# Replacements at a nanobody interface with a Nudix hydrolase domain

The starting design was a 125-residue nanobody (VHH) modelled against a Nudix hydrolase domain-containing protein from Actinomycetes, where it sat across a helix near the C-terminus and the loops on either side.

Target sequence: MPIPEFIVALREKVGHAPLWLSGVSVVIRDDDGRVLLTRRADNGQWAVVSGVLEPGEEPSAAAVREAKEETGVDAELIRITSVDVTEPITYPNGDVTQYLDVCFLARWTGGDAHVADDENLEVAWFAPSELPSDMTETSRLRLAKALLDKPEAWFLR

Starting nanobody: QVQLVESGGGSVQAGGSLRLSCAASGNISDIIAMGWFRQGPGKEREGVASIFRTITYTYYTDSVKGRFTISQDNAKNTIYLQMNSLKPEDTAMYFCAGAGVVTIKEFTEEQVDYWGRGTQVTVSS

Backbone model:
Amino acid sequence: MPIPEFIVALREKVGHAPLWLSGVSVVIRDDDGRVLLTRRADNGQWAVVSGVLEPGEEPSAAAVREAKEETGVDAELIRITSVDVTEPITYPNGDVTQYLDVCFLARWTGGDAHVADDENLEVAWFAPSELPSDMTETSRLRLAKALLDKPEAWFLR
Amino acid sequence: QVQLVESGGGSVQAGGSLRLSCAASGNISDIIAMGWFRQGPGKEREGVASIFRTITYTYYTDSVKGRFTISQDNAKNTIYLQMNSLKPEDTAMYFCAGAGVVTIKEFTEEQVDYWGRGTQVTVSS
Repeated sequence: MPIPEFIVALREKVGHAPLWLSGVSVVIRDDDGRVLLTRRADNGQWAVVSGVLEPGEEPSAAAVREAKEETGVDAELIRITSVDVTEPITYPNGDVTQYLDVCFLARWTGGDAHVADDENLEVAWFAPSELPSDMTETSRLRLAKALLDKPEAWFLR
Repeated sequence: QVQLVESGGGSVQAGGSLRLSCAASGNISDIIAMGWFRQGPGKEREGVASIFRTITYTYYTDSVKGRFTISQDNAKNTIYLQMNSLKPEDTAMYFCAGAGVVTIKEFTEEQVDYWGRGTQVTVSS
């Protein structure tokens, strides 16, 4: 996904200074209970679908949009599974960003999963018992929280 | 409340094996990870191994990698620690632990919400 236009405009004014942004993550399950992962082009690691909210965009709309844009998958949101704050991330270009992240559990409802953008190398389904070893730490935690057998979203108390 | 009950401790000769079990009961819905700590004579309690309940992710402290294996049976809410190639320095009280909050890189006492009473493992020369 290309850098949102509003972020480009902010960076023109603040340079690499830390920004606080809103993000979403989506744990998408198929009928067999497998979860959808993408292999990131920037680091080669597997991760859940994720992205940045646009101004005025609801987290639920962003989650569905990111799933379609990155993987071609249609997703029906089930519930919010976690809300937390990421560690600050320093990108290769020097930008520093920290996210409020809202993670959803979703059911796959259509579309064949494939690489649908140039930010990912692969897209594939995995059983939670057979996850790839080369997976981002944040996505491991997102999955662990999303697959808890409870309706309430996880949050740090 | 959550109760954690360990079993399987005992005495073995160096090079031997033991299998520890920890059964969890009560309101365990908030537990993300379970694992094992140990405290040897005159030492601080240290994390040994942990496992996430809902995904395949395990942690091992360096001194036990390749010798110890943590596993789980979620139908029984039970975790296991298979301890092979035991050494005298593995002698310790072993505690089951449950955590609703974990960091990505290790399993520390600050994360633990629930403790078992412990089971003694003694490895003789």

Numbering runs sequentially along each chain and follows no antibody scheme. Every residue named here with a number above 125 belongs to the target, and the rest belong to the nanobody.

CDR2 covered much of the helix: Phe52 lay against Leu141 and Ala144, Thr54 hydrogen-bonded to the Ala144 backbone, Ile55 sat among Leu131, Arg140, Leu143 and Ala144, and Tyr57 leaned on Arg140. Thr56 made hydrogen bonds to the loop at Pro128 and Ser129. In CDR1, Asp30 formed a salt bridge with Lys150, and Ile32 touched Lys145, Leu148 and Trp154. CDR3 met Trp154 through Gly100 and Val101, and reached Glu137 and Leu141 through Ile104.

All structures were computed, and every verdict on binding came from a prediction about the interface, not a measurement. Each mutant was built on the running best and compared with it, and its replacements were kept only if it ranked better.

## Mutant 1: p.Ala33Gln

The replacement p.Ala33Gln in CDR1 was predicted to be neutral. Ala33 had no lasting contact with the target, and the glutamine mutant could not be placed reliably enough to show whether the longer side chain found one. The starting design remained the running best.

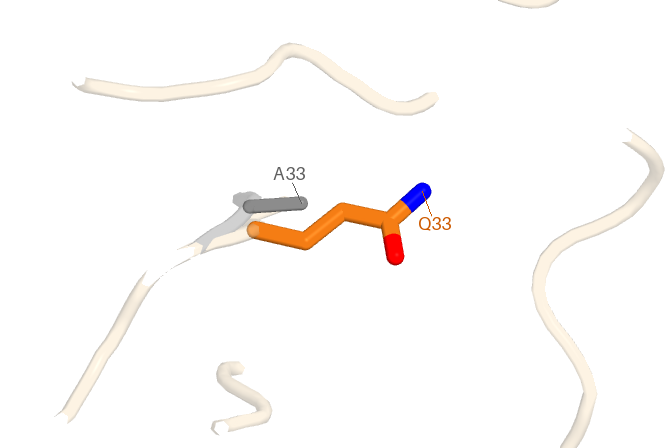
Close-up of p.Ala33Gln, with the old side chain gray and the new one orange; target residues, blue in these close-ups, are too distant to appear here. Throughout, dashed lines are the polar contacts of just the one model drawn; the discussion ignores those that don't recur across predictions.

## Mutant 2: p.Ile55Tyr/p.Val102Pro

With p.Ile55Tyr/p.Val102Pro the design ranked better and became the running best. In CDR2, Tyr55 kept the isoleucine's contacts with Leu131, Leu143 and Ala144 and hydrogen-bonded to the Arg140 backbone. In CDR3, Pro102 rested against Leu141, which valine had only grazed. Ile32 and Thr54 gained packing against Ala144, while Thr56 let go of Pro128 and Ser129.

Tyrosine plausibly suited a nonpolar patch with a backbone polar group at its edge, and proline may have stiffened CDR3, but their contributions could not be separated.

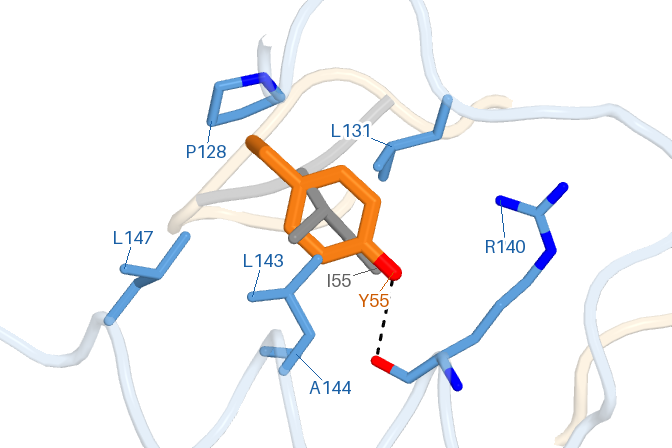
The p.Ile55Tyr site with target residues Pro128, Leu131, Arg140, Leu143, Ala144 and Leu147.

## Mutant 3: p.Asp30Ser/p.Ile31Glu

The CDR1 pair p.Asp30Ser/p.Ile31Glu ranked far worse. Asp30 had formed salt bridges with Lys150 and Arg157 and contacted Trp154, whereas Ile31 only brushed Leu148. The mutant had no trustworthy placement on the target. Losing the charge pairing could have been responsible, as could bringing a carboxylate near a leucine.

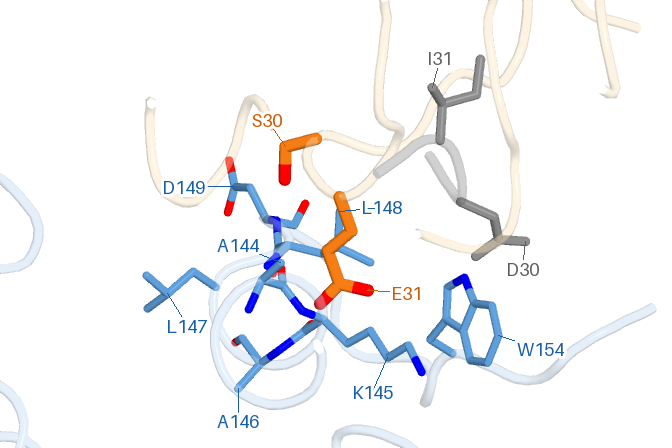
The p.Asp30Ser/p.Ile31Glu mutant laid onto the earlier design's pose, beside target residues Ala144 to Asp149 and Trp154.

## Mutant 4: p.Ile32Phe/p.Thr54Val

Combining p.Ile32Phe/p.Thr54Val was predicted to be strongly deleterious. Ile32 and Thr54 had both lain against Ala144 and Leu148 at the end of the helix, and no dependable complex emerged after their replacement. Valine is about the size of threonine but lacks a hydroxyl to offer the Ala144 backbone, and phenylalanine may have been too bulky. Either could explain the fall.

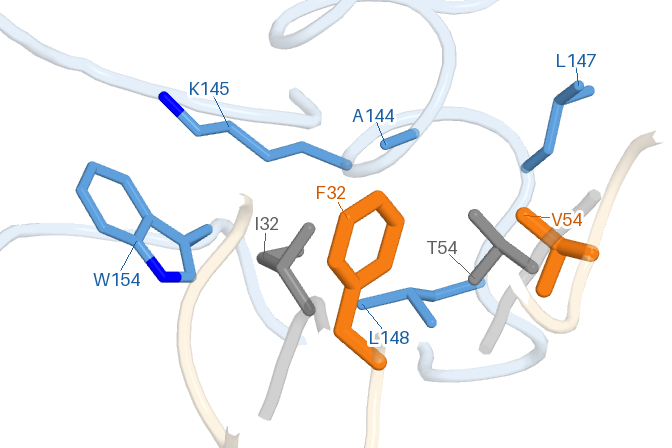
Replacements p.Ile32Phe/p.Thr54Val with target residues Ala144, Lys145, Leu147, Leu148 and Trp154.

## Mutant 5: p.Val101Thr

On its own, p.Val101Thr in CDR3 ranked far better and was carried forward. Threonine lay against Trp154 just as valine had. Around it, Gly100 regained a backbone hydrogen bond to Trp154 and Pro102 extended its packing to Ala144 and Lys145, while Asp30 lost Arg157 and Phe52 lost Leu141. The loop may have settled differently in this sequence context, since the contact at position 101 itself did not explain so large a gain.

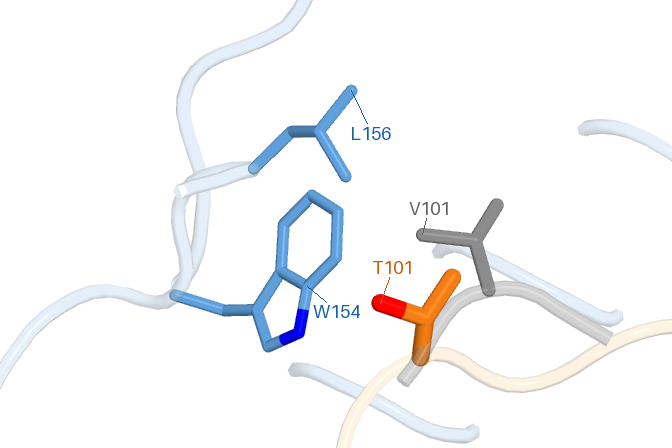
The p.Val101Thr site next to target residues Trp154 and Leu156.

## Mutant 6: p.Phe52Asn/p.Pro102Ile

A far worse ranking followed p.Phe52Asn/p.Pro102Ile. Phe52 in CDR2 had covered Ala144, and Pro102 had covered Leu141, Ala144 and Lys145. The mutant's position was too uncertain for new contacts to be read. A small polar asparagine would probably shield this helix face poorly, and isoleucine would lift proline's restraint on the backbone.

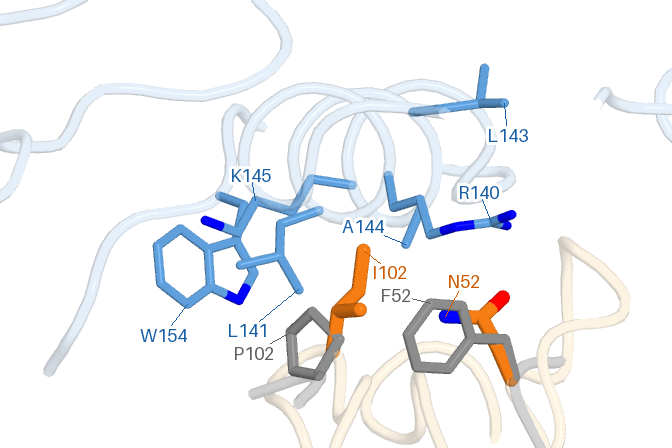
The p.Phe52Asn/p.Pro102Ile mutant superposed on the earlier design's pose, with target residues including Leu141, Ala144, Lys145 and Trp154.

## Mutant 7: p.Tyr57Asp

The CDR2 replacement p.Tyr57Asp was predicted to be highly deleterious. Tyr57 had rested on Arg140, and although aspartate can pair with arginine, the mutant found no convincing binding position. This suggested that Arg140 was better served by a broad aromatic surface than by a short side chain of opposite charge.

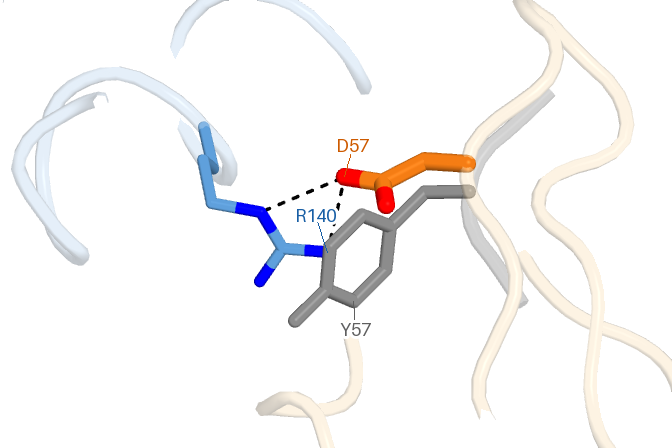
Replacement p.Tyr57Asp beside target residue Arg140.

## Mutant 8: p.Pro102Tyr

The p.Pro102Tyr mutant ranked far worse. Where proline had touched Leu141, Ala144 and Lys145, tyrosine kept only Leu141. Thr101 also lost Trp154 and Ile104 lost Leu141, although Asp30 recovered its salt bridge with Arg157. The large ring, or the loss of proline's rigidity, apparently disturbed the fit of neighboring CDR3 residues.

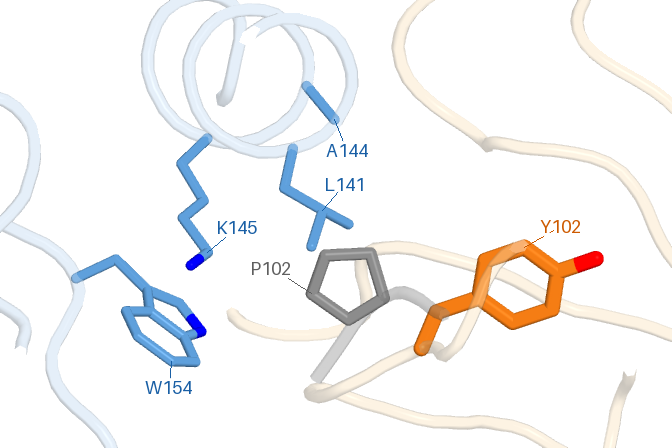
The p.Pro102Tyr site with target residues Leu141, Ala144, Lys145 and Trp154.

## Mutant 9: p.Tyr55Phe/p.Lys105Arg

Together, p.Tyr55Phe/p.Lys105Arg were predicted to be strongly deleterious. Tyr55 had combined nonpolar packing with its hydrogen bond to the Arg140 backbone, while Lys105 in CDR3 scarcely reached Glu137. No reliable arrangement was obtained for the mutant. Loss of the tyrosine hydroxyl was one possible cause, but isoleucine had managed without one in the starting design, and the arginine could also have been responsible.

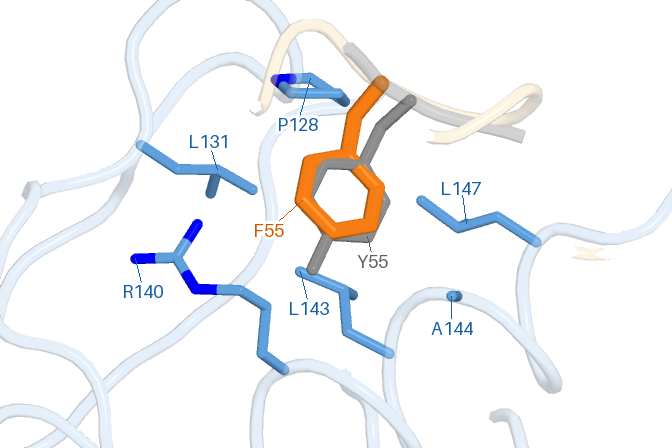
Replacement p.Tyr55Phe among target residues Pro128, Leu131, Arg140, Leu143, Ala144 and Leu147.

## Mutant 10: p.Ala33Gln/p.Ile104Thr

The pair p.Ala33Gln/p.Ile104Thr was predicted to be beneficial, and both replacements entered the running best. Gln33, like alanine, made no persistent target contact. Thr104 in CDR3 kept the isoleucine's contacts with Glu137, Arg140 and Leu141. Next to it, Lys105 gained a salt bridge with Glu137, while Pro102 lost Ala144.

A smaller, more polar residue may have helped Lys105 approach this charged end of the helix. Gln33 had been neutral in the starting design, but a contribution here could not be excluded.

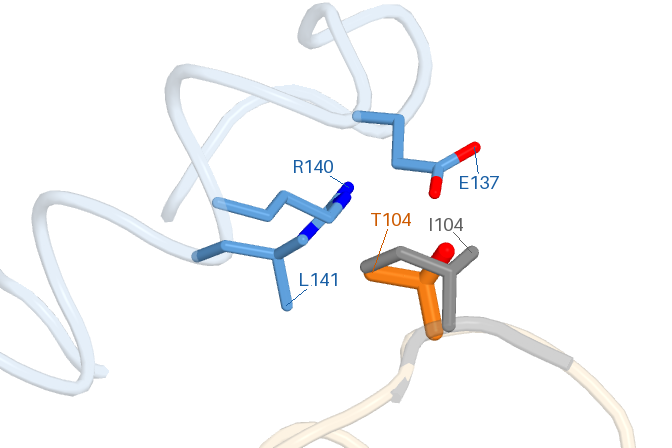
The p.Ile104Thr site with target residues Glu137, Arg140 and Leu141.

## Mutant 11: p.Tyr55Trp

After p.Tyr55Trp the design ranked worse. Tryptophan retained the tyrosine's contacts, including the bond to the Arg140 backbone, and added packing against Met135 and Arg140. Tyr57 gained a hydrogen bond to Arg140 and Pro102 regained Ala144, but the salt bridge from Lys105 to Glu137 disappeared. The larger ring may have shifted the interface at a cost that its extra contacts did not repay.

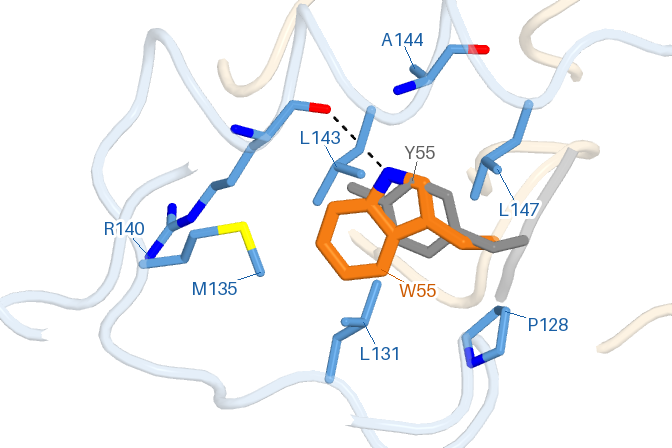
Replacement p.Tyr55Trp with target residues including Leu131, Met135, Arg140, Leu143, Ala144 and Leu147.

## Mutant 12: p.Ile32Met/p.Thr54Leu

The double mutant p.Ile32Met/p.Thr54Leu ranked far worse. Met32 touched Ala144, Lys145 and Leu148, as isoleucine had. Leu54 stayed against Leu147 and Leu148 but lost both the packing and the hydrogen bond at Ala144. The contacts pointed to position 54 as the likelier cause, though a cost from the more flexible methionine remained possible.

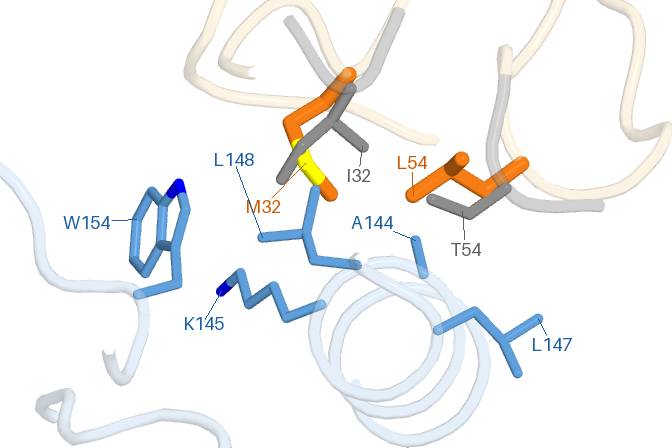
Replacements p.Ile32Met/p.Thr54Leu beside target residues Ala144, Lys145, Leu147, Leu148 and Trp154.

## Mutant 13: p.Pro102Asp

The prediction for p.Pro102Asp was strongly deleterious. Proline had nestled against Leu141, Lys145 and Trp154, whereas the aspartate mutant could not be positioned with confidence. Even with Lys145 nearby, a carboxylate was probably a poor match for this largely nonpolar surface, and the loop again lost proline's restraint.

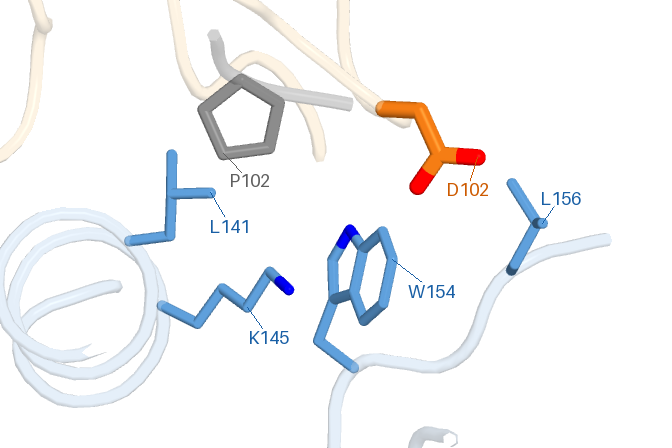
The p.Pro102Asp mutant laid onto the earlier design's pose, with target residues Leu141, Lys145, Trp154 and Leu156.

## Mutant 14: p.Thr54Lys

The single replacement p.Thr54Lys ranked worse. Lysine kept Leu147 and formed a salt bridge with Asp149, but gave up the hydrogen bond to the Ala144 backbone and the packing against Ala144 and Leu148. This isolated a preference for threonine, probably because a short hydroxyl-bearing side chain could bond to the helix while sitting close against it.

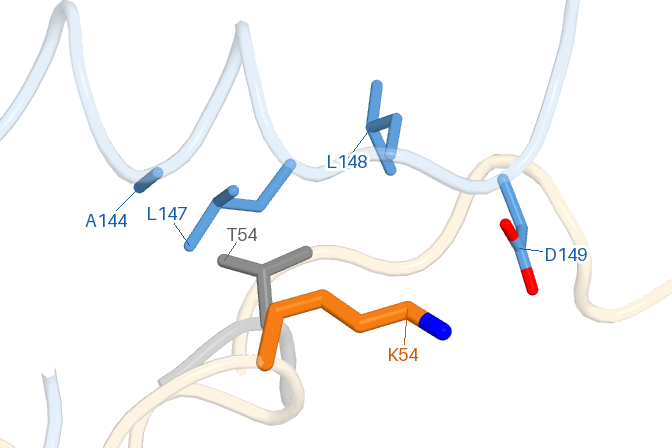
The p.Thr54Lys site with target residues Ala144, Leu147, Leu148 and Asp149.

## Mutant 15: p.Asp30Glu

With p.Asp30Glu the ranking was essentially unchanged, so Asp30 stayed. The aspartate's salt bridge with Lys150 gave way to a glancing contact from the longer glutamate. That particular bridge therefore seemed dispensable, at least while the negative charge remained.

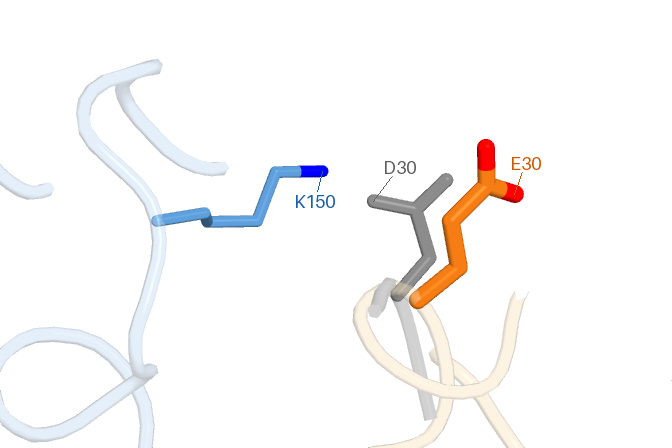
Replacement p.Asp30Glu beside target residue Lys150.

## Mutant 16: p.Tyr57Ala

The replacement p.Tyr57Ala was predicted to be deleterious. Alanine did not maintain the tyrosine's contact with Arg140, and Lys105 lost its salt bridge with Glu137. As with aspartate at this position, the result suggested that the ring helped seat the nanobody on this end of the helix.

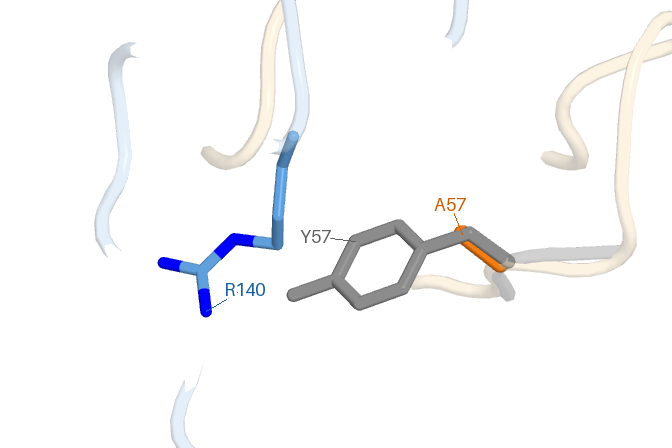
The p.Tyr57Ala site with target residue Arg140.

## Mutant 17: p.Thr101Val/p.Thr104Ile

Restoring two starting residues through p.Thr101Val/p.Thr104Ile was predicted to be neutral, and the running best kept its threonines. Val101 retained Trp154 and added Leu156, while Ile104 touched Glu137, Arg140 and Leu141, as threonine had.

Both threonines had arrived in mutants that ranked better, and the contacts did not explain why undoing them cost nothing. Their value may have depended on the rest of the sequence, which now included Gln33.

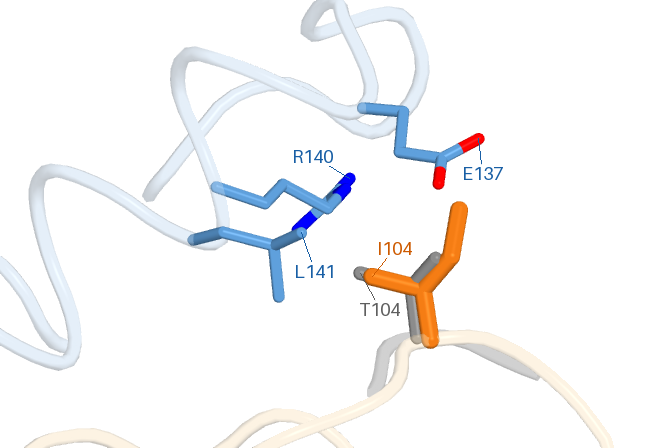
Replacement p.Thr104Ile with target residues Glu137, Arg140 and Leu141.

## Mutant 18: p.Tyr57Lys/p.Thr104Arg

The p.Tyr57Lys/p.Thr104Arg mutant ranked far worse. Tyr57 and Thr104 had both touched Arg140, and no well-defined complex was predicted once they were replaced. Two new positive charges near that arginine may have been repelled, although losing the Tyr57 ring could itself account for part of the drop.

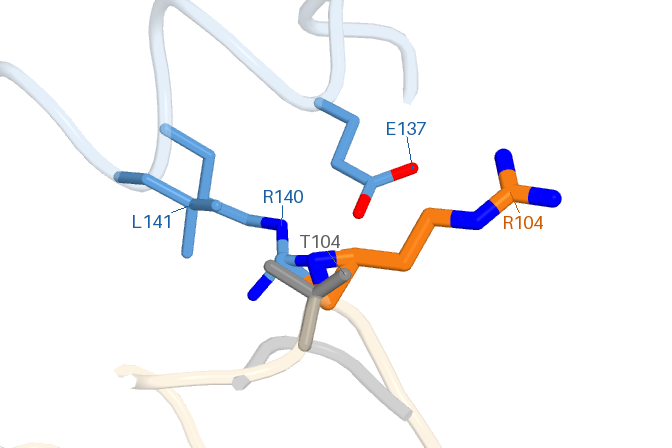
The p.Thr104Arg site with target residues Glu137, Arg140 and Leu141.

## The final design and what the predictions favored

Mutant 10 was the best design overall and ranked far better than the start, with a confidently predicted interface. It carried p.Ala33Gln/p.Ile55Tyr/p.Val101Thr/p.Val102Pro/p.Ile104Thr.

Final nanobody: QVQLVESGGGSVQAGGSLRLSCAASGNISDIIQMGWFRQGPGKEREGVASIFRTYTYTYYTDSVKGRFTISQDNAKNTIYLQMNSLKPEDTAMYFCAGAGTPTTKEFTEEQVDYWGRGTQVTVSS

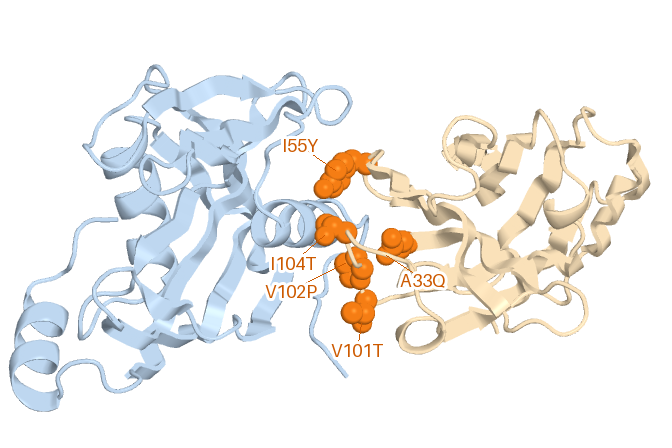
The whole final complex, with the target pale blue, the nanobody pale orange and the side chains that differ from the start as orange spheres.

The predictions favored a binder that closely covered the target helix from Glu137 to Leu147 and hydrogen-bonded to its backbone. In CDR2, that meant a small hydroxyl-bearing threonine at 54 against Ala144, tyrosine in preference to tryptophan at 55 in the leucine-rich patch, and an aromatic tyrosine at 57 on Arg140. Ile32 and Phe52 supplied nonpolar cover around Ala144, though neither was replaced alone, and either acidic residue served at position 30 near Lys150.

In CDR3, the predictions favored a compact proline at 102 against Leu141 and Lys145, accompanied by a backbone hydrogen bond from Gly100 to Trp154 and a salt bridge from Lys105 to Glu137. Positions 101 and 104 accepted β-branched side chains, either as two threonines or as valine and isoleucine.

The changes to avoid were a bulky aromatic or an acid at 102, loss of the ring at 57, and replacement of the threonine at 54. Neither extra contacts nor a charge placed near its opposite ensured a better ranking when the existing fit along the helix was disturbed.